The target is a PemK-like protein from a Vulcanimicrobiota bacterium.

Target sequence: MTPGSIVVVDWRDALPESGEPSKQRPAVVVGRGDLFHGDFGYLLVVPLTGDAAMCIAEASVEVPPTRENYCSKRCYALSWNVQSVPKRRVRATEARVTAAELKAIRDQIARLVER

Starting minibinder sequence: GMSKEETMRERLRQMDENGDGSLVVVAEALAELDRDEAAKVLREYDPSFTDDRIDNVRAMAQRQAAQ

Backbone model:
Amino acid sequence: MTPGSIVVVDWRDALPESGEPSKQRPAVVVGRGDLFHGDFGYLLVVPLTGDAAMCIAEASVEVPPTRENYCSKRCYALSWNVQSVPKRRVRATEARVTAAELKAIRDQIARLVER
Amino acid sequence: GMSKEETMRERLRQMDENGDGSLVVVAEALAELDRDEAAKVLREYDPSFTDDRIDNVRAMAQRQAAQ
């Protein structure tokens, strides 16, 4: 899983023993490959949603459907909601955002944590 | 139960309810359908699906289900 990959993250809304079904949601890998590879057990991701109401100006990136991202509709990478996730909750896919979209997401994250 | 088509329709409904935008989340259910079934269900979901897009998404679903 490399930066720009779309992955499926298993978001648990309840304790594992509750019997509730896991929620599996798409996300874009944005963490540096040299820092989040191999033995480090986490990835840094942003959620990928079709819900425009979740967007914040200058903190979300539009991701229209392409052959490579397999989006069903216009999507949004939520840069404001960058998160670390354990790799054990992550399933790789072949889907990817474009290099330009990855750059835009990373630039937004950098600006969000600027002085 | 549910037929393969009904299962795929339910998964698409859930995908929309959750606000998920990428078909990678329904790949396993899509992989169970033949081409005519997939085209039918995908076009019911979004009438703008072209044959080329259907074929591309089906191939992805088959590869993902095999991993």

Every structure and every verdict on binding here comes from prediction, not measurement.

Carrying M60I, the first candidate is predicted to bind far more weakly than the starting design, which remains the template for further edits. Met60, in the binder's fourth helix, lies against the target's Tyr70 and Glu94. Isoleucine branches close to the backbone and may fit there less well than flexible methionine, though the candidate yields no reliable pose to inspect.

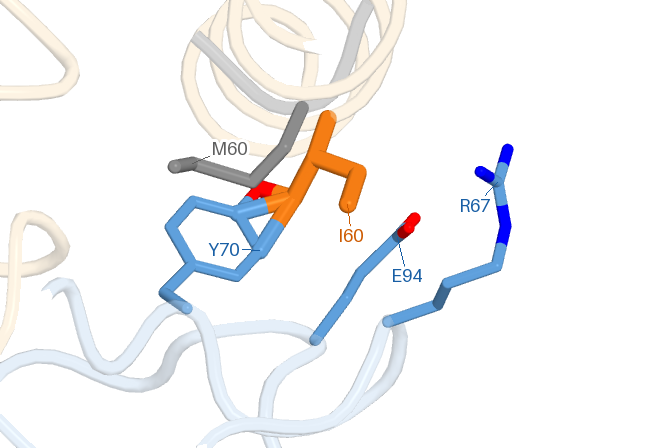
M60I beside the target's Arg67, Tyr70 and Glu94, with the old side chain gray, the new one orange and target residues blue. In every panel, a dashed line is a polar contact in that particular model; a bond that most other predictions lack is treated as absent in the text.

The candidate with D52Q and R53Q is judged equivalent to the template in predicted binding, and is not kept. In the fourth helix, Asp52 gives up a salt bridge to the target's Arg67, and Arg53 a hydrogen bond to the backbone of its Cys71. Neither glutamine finds a lasting partner, so these polar links appear dispensable.

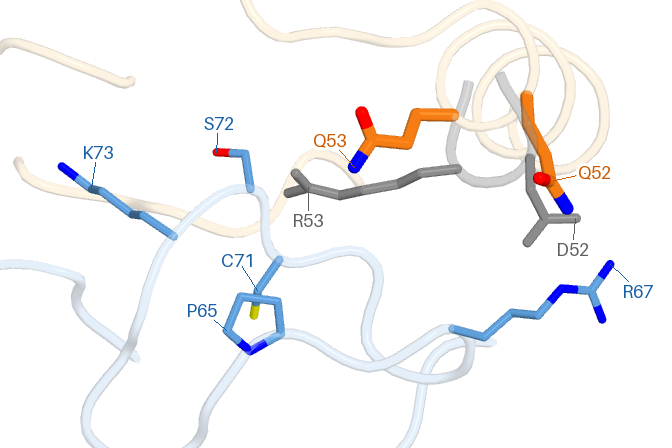
D52Q and R53Q near the target's Arg67, Cys71 and Ser72.

For V25Q with R63P, we would expect much weaker binding than the template's, and no dependable pose emerges. The binder's Val25, in the second helix, had rested on the target's Pro26, while Arg63, in the fourth, paired with its Glu94. Glutamine makes a greasy contact polar, and proline removes a charge and can disrupt a helix. Either edit could be responsible.

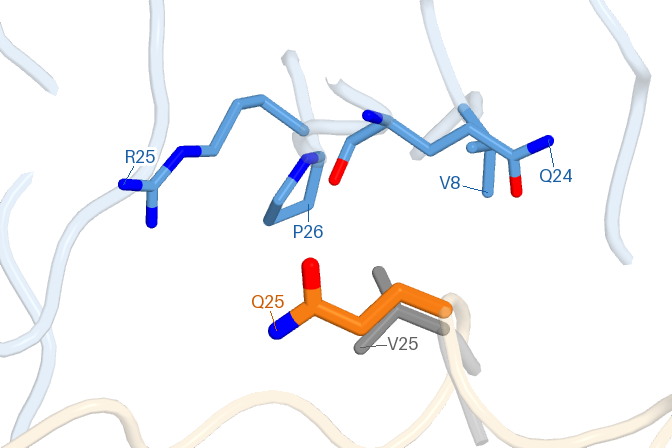
V25Q near the target's Val8, Arg25 and Pro26.

Under D20S, predicted affinity goes up, and this candidate becomes the template. Asp20, in the loop before the binder's second helix, had touched the target's Pro26 and formed a salt bridge with its Arg25. Serine keeps only the proline contact, while the binder's Val24 gains one with the target's Tyr70. A small neutral residue may let the loop settle better, even at the price of an ion pair.

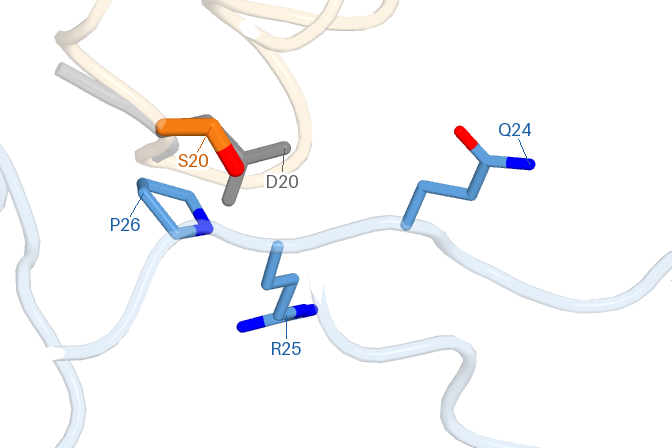
D20S beside the target's Gln24, Arg25 and Pro26.

Together, S22N and R53F render the binder more potent in the prediction, and both are carried forward. In the loop, Asn22 does what serine did, touching the target's Pro26 and Cys71 and hydrogen-bonding to its Asn69 backbone. Phe53 trades arginine's hydrogen bond for packing against the target's Cys71 and Ser72. The binder's Phe49 also reaches Ser72, though Asp16 loses its salt bridge to the target's Lys73. The benefit cannot be assigned to either edit alone.

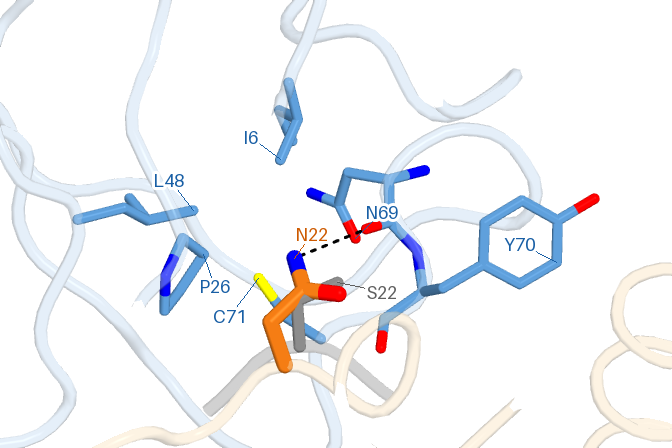
S22N among the target's Pro26, Asn69, Tyr70 and Cys71.

With Q14E, the binder is predicted to be no different from the template, which stands. Gln14, in the first helix, only grazes the target's Pro21, and glutamate makes no persistent contact. The new charge seems too peripheral to matter.

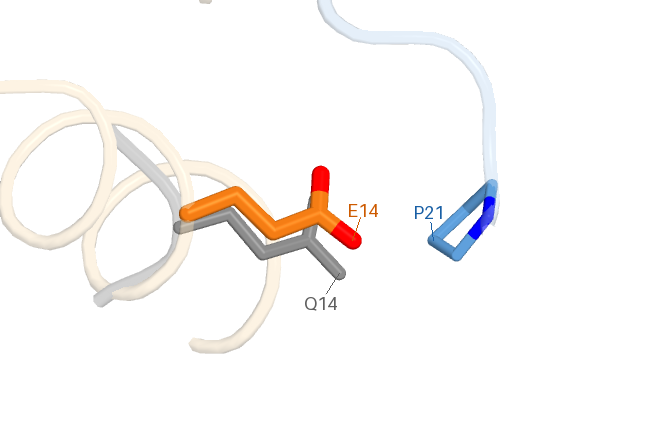
Q14E near the target's Pro21.

The F53V candidate is judged equivalent in computed binding, so Phe53 stays. The shorter valine no longer reaches the target's Cys71 and Ser72, and the binder's Asp52 loses its salt bridge, while Asn56 gains contact with the target's Tyr70. The aromatic ring therefore appears inessential.

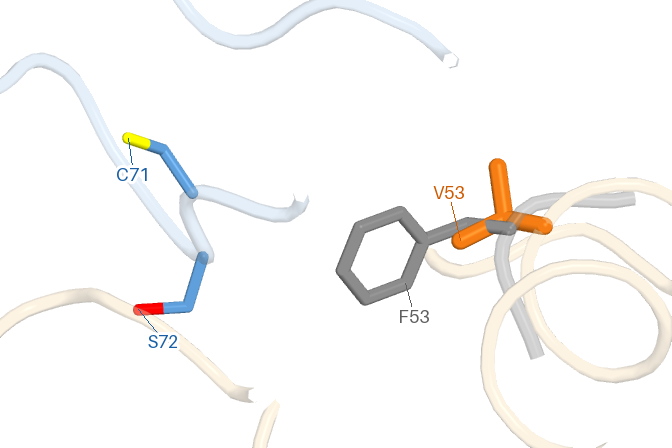
F53V near the target's Cys71 and Ser72.

For F53P, we would expect binding far below the template's. Proline loses the same packing on the target's Cys71 and Ser72 that valine loses without penalty, so the contacts do not explain the drop. More likely, proline, which lacks a backbone amide hydrogen, disturbs the fourth helix.

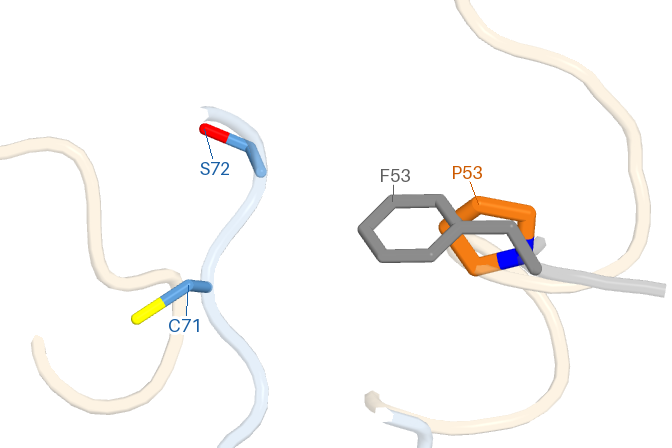
F53P near the target's Cys71 and Ser72.

Under M60Q and Q64F, both in the fourth helix, modelled affinity falls steeply, and the template is unchanged. Gln60 keeps methionine's contact with the target's Tyr70 but not with Glu94. Where Gln64 touched only the target's Thr93, Phe64 also covers Val8, Arg91 and Ala92, with a backbone hydrogen bond to Arg91. Meanwhile, the binder's Phe53 leaves its partners. A polar amide may be a poor substitute for methionine, but this pair cannot establish that.

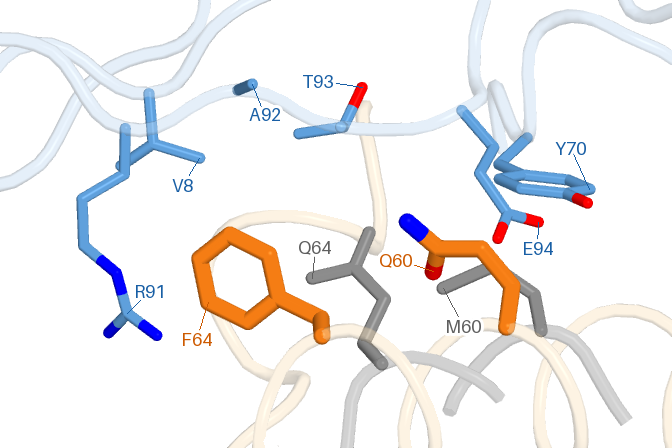
M60Q and Q64F with the target's Val8, Tyr70, Arg91, Thr93 and Glu94.

The combination of N22S and A29V renders the binder much less potent by prediction, and is dropped. Ser22 merely brushes the target's Tyr70, losing asparagine's contacts with Pro26, Cys71 and the Asn69 backbone. Yet serine made those contacts in the starting design. Position 29, in the second helix, has no stable target contact before or after, so valine may act indirectly by crowding the binder's fold.

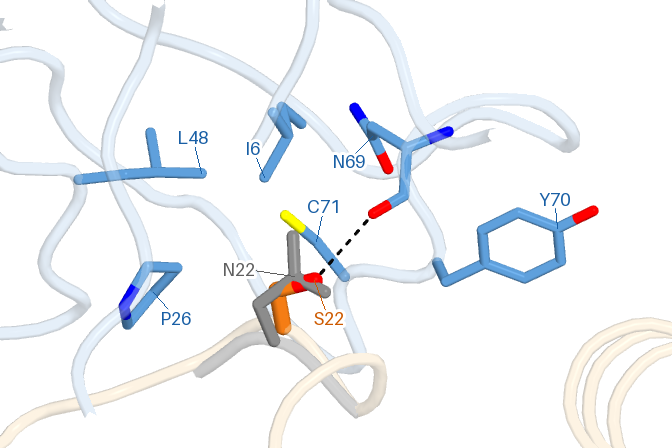
N22S among the target's Pro26, Asn69, Tyr70 and Cys71.

Carrying G21S and V24H, the binder is predicted to be far weaker than the template. In the loop, Ser21 retains a backbone-to-backbone hydrogen bond with the target's Ser72 and touches Lys73, but loses glycine's additional bond to Ser72. In the second helix, His24 keeps valine's contact with the target's Thr93, leaves Val8, and meets Tyr70 and Ala95. The binder's Ser20 and Asn22 also lose packing, suggesting that added bulk at either edited site displaces the loop.

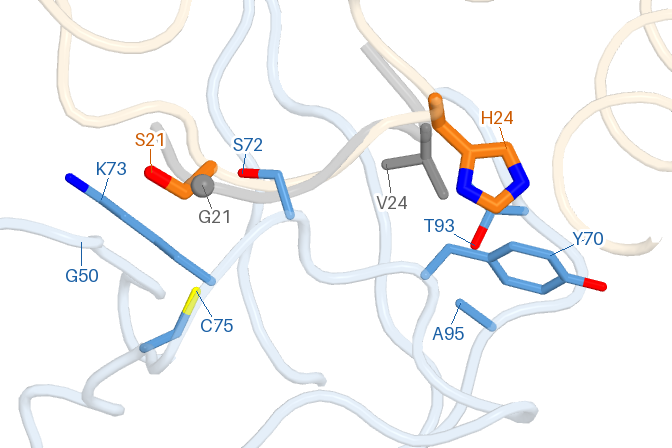
G21S and V24H with the target's Tyr70, Ser72, Lys73, Thr93 and Ala95.

M60I, now tried on the current template, is judged worse in predicted binding and is discarded. Isoleucine keeps methionine's contacts with the target's Tyr70 and Glu94 and adds Glu68. Farther off, however, the binder's Gly19, Ser20 and Asn22 lose contacts with the target's Thr49, Pro26 and Cys71, respectively. The branched side chain may shift how the whole binder sits.

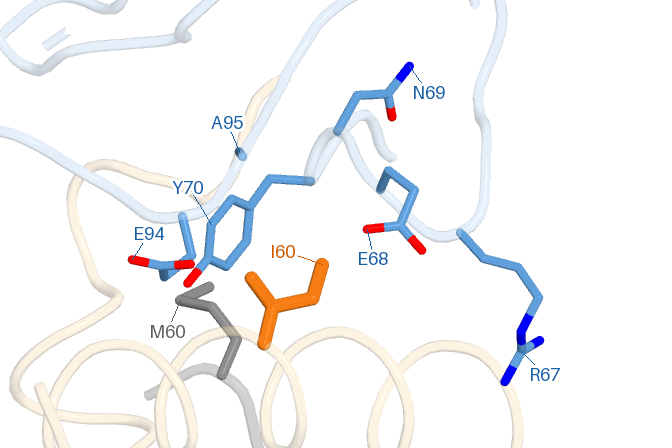
M60I near the target's Glu68, Tyr70 and Glu94.

For R63T, we would expect much weaker binding than the template's, with no trustworthy pose. The binder's Arg63 had hydrogen-bonded to the target's Tyr70 and formed a salt bridge with its Glu94. Threonine is short and uncharged, so this lone edit suggests that arginine's reach and charge matter.

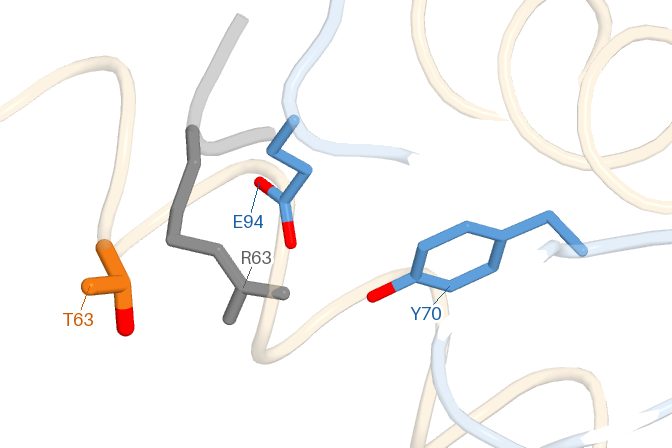
R63T laid onto the template's pose, beside the target's Tyr70 and Glu94.

Under N22D and R63V, predicted affinity drops sharply, and the binder cannot be placed with confidence. Aspartate brings a charge to where Asn22 nestled against the target's Pro26 and Cys71, and its side chain cannot normally donate a hydrogen bond. Valine, like threonine, cannot replace Arg63's polar links to the target's Tyr70 and Glu94. That loss might suffice, leaving aspartate's effect uncertain.

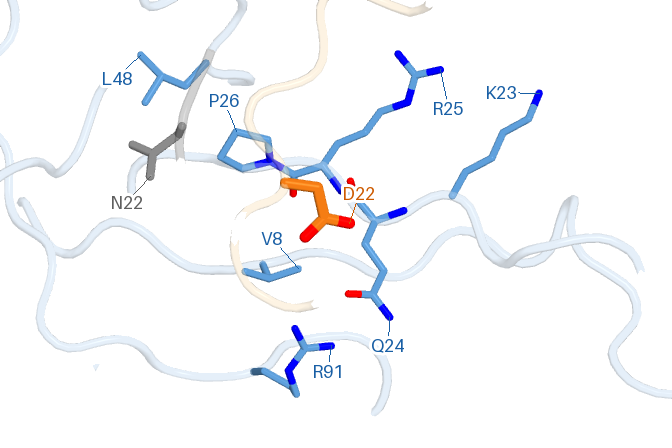
N22D laid onto the template's pose, near the target's Val8, Arg25, Pro26 and Leu48.

F49E with F53Y renders the binder less potent in the model, and the template stays. Glu49, in the loop before the fourth helix, gives up phenylalanine's packing on the target's Ser72, and Tyr53 only skims Cys71 and Ser72. Since F53V shed similar contacts without a predicted cost, the added charge or hydroxyl may matter more than the lost packing.

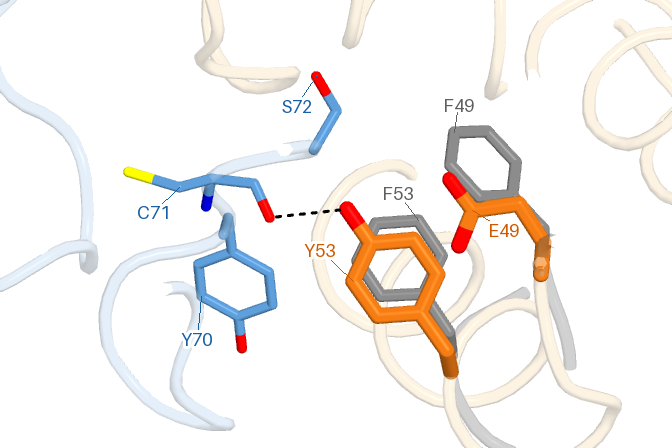
F49E and F53Y near the target's Tyr70, Cys71 and Ser72.

Carrying S20E and L23N, the binder is predicted to be far weaker than the template, and has no convincing pose. Glutamate returns an acid to the loop position where Ser20 touched the target's Pro26. Leu23, at the start of the second helix, had packed on the target's Ser72 and bonded backbone to backbone with its Tyr70. A polar asparagine could unsettle that anchor, though the two effects cannot be separated.

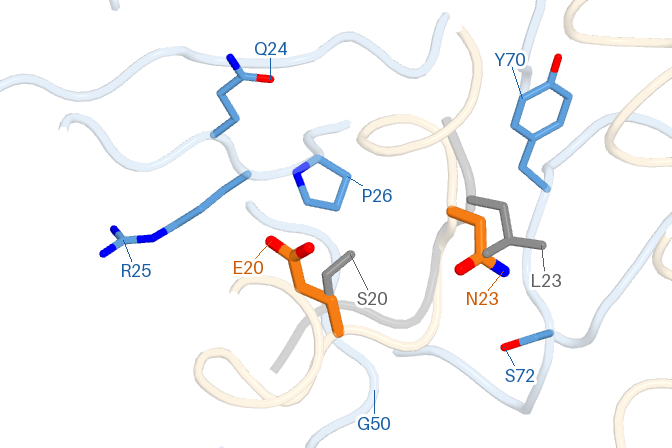
S20E and L23N with the target's Arg25, Pro26, Tyr70 and Ser72.

The candidate with N56Q and Q64F is judged better than the template in predicted binding, and both edits are kept. In the fourth helix, Gln56 preserves asparagine's hydrogen bonds and packing with the target's Arg67, and its longer side chain also bonds to and rests on Tyr70. Phe64 extends glutamine's contact with the target's Thr93 to Val8 and Arg91, adding a backbone hydrogen bond to the latter. The binder's Glu28 forms a salt bridge with Arg91 too. Neither edit is tested alone, but Phe64's presence here points to M60Q as the likelier liability in their earlier pairing.

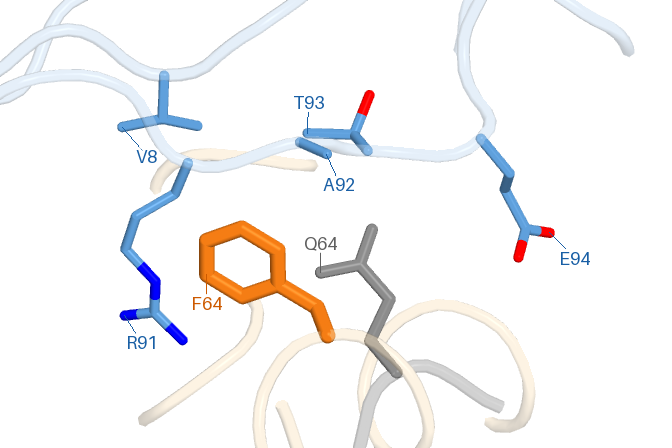
Q64F against the target's Val8, Arg91, Ala92 and Thr93.

This candidate is the best overall. It carries D20S, S22N, R53F, N56Q and Q64F, has a confidently modelled interface, and is predicted to bind far better than the starting design.

Final sequence: GMSKEETMRERLRQMDENGSGNLVVVAEALAELDRDEAAKVLREYDPSFTDDFIDQVRAMAQRFAAQ

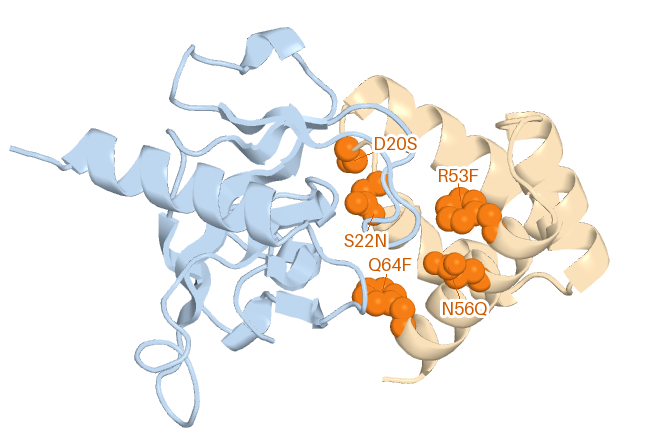
The final complex, with the target pale blue, the binder pale orange and side chains that differ from the start as orange spheres.

The predictions favor a binder whose compact loop lies close along the target's backbone. The binder's Gly19 bonds to the target's Thr49 and Gly50, Gly21 to Ser72, Asn22 to Asn69 and Leu23 to Tyr70. Small, neutral serine is preferred to aspartate at position 20, and nonpolar Val24 and Val25 cover the target's Val8, Thr93 and Pro26. Candidates that add bulk, charge or polarity across this stretch fare poorly, although always with two edits at once.

In the fourth helix, the clearest predicted preferences are for flexible methionine at 60, against the target's Tyr70 and Glu94, and long, positive arginine at 63, paired with Glu94. They are favorably flanked by the combination of glutamine at 56, bridging the target's Arg67 and Tyr70, and phenylalanine at 64, over its Val8, Arg91 and Thr93. Binder positions 14, 52 and 53 are more forgiving. The predictions advise against proline in this helix, isoleucine at 60 and short, uncharged side chains at 63.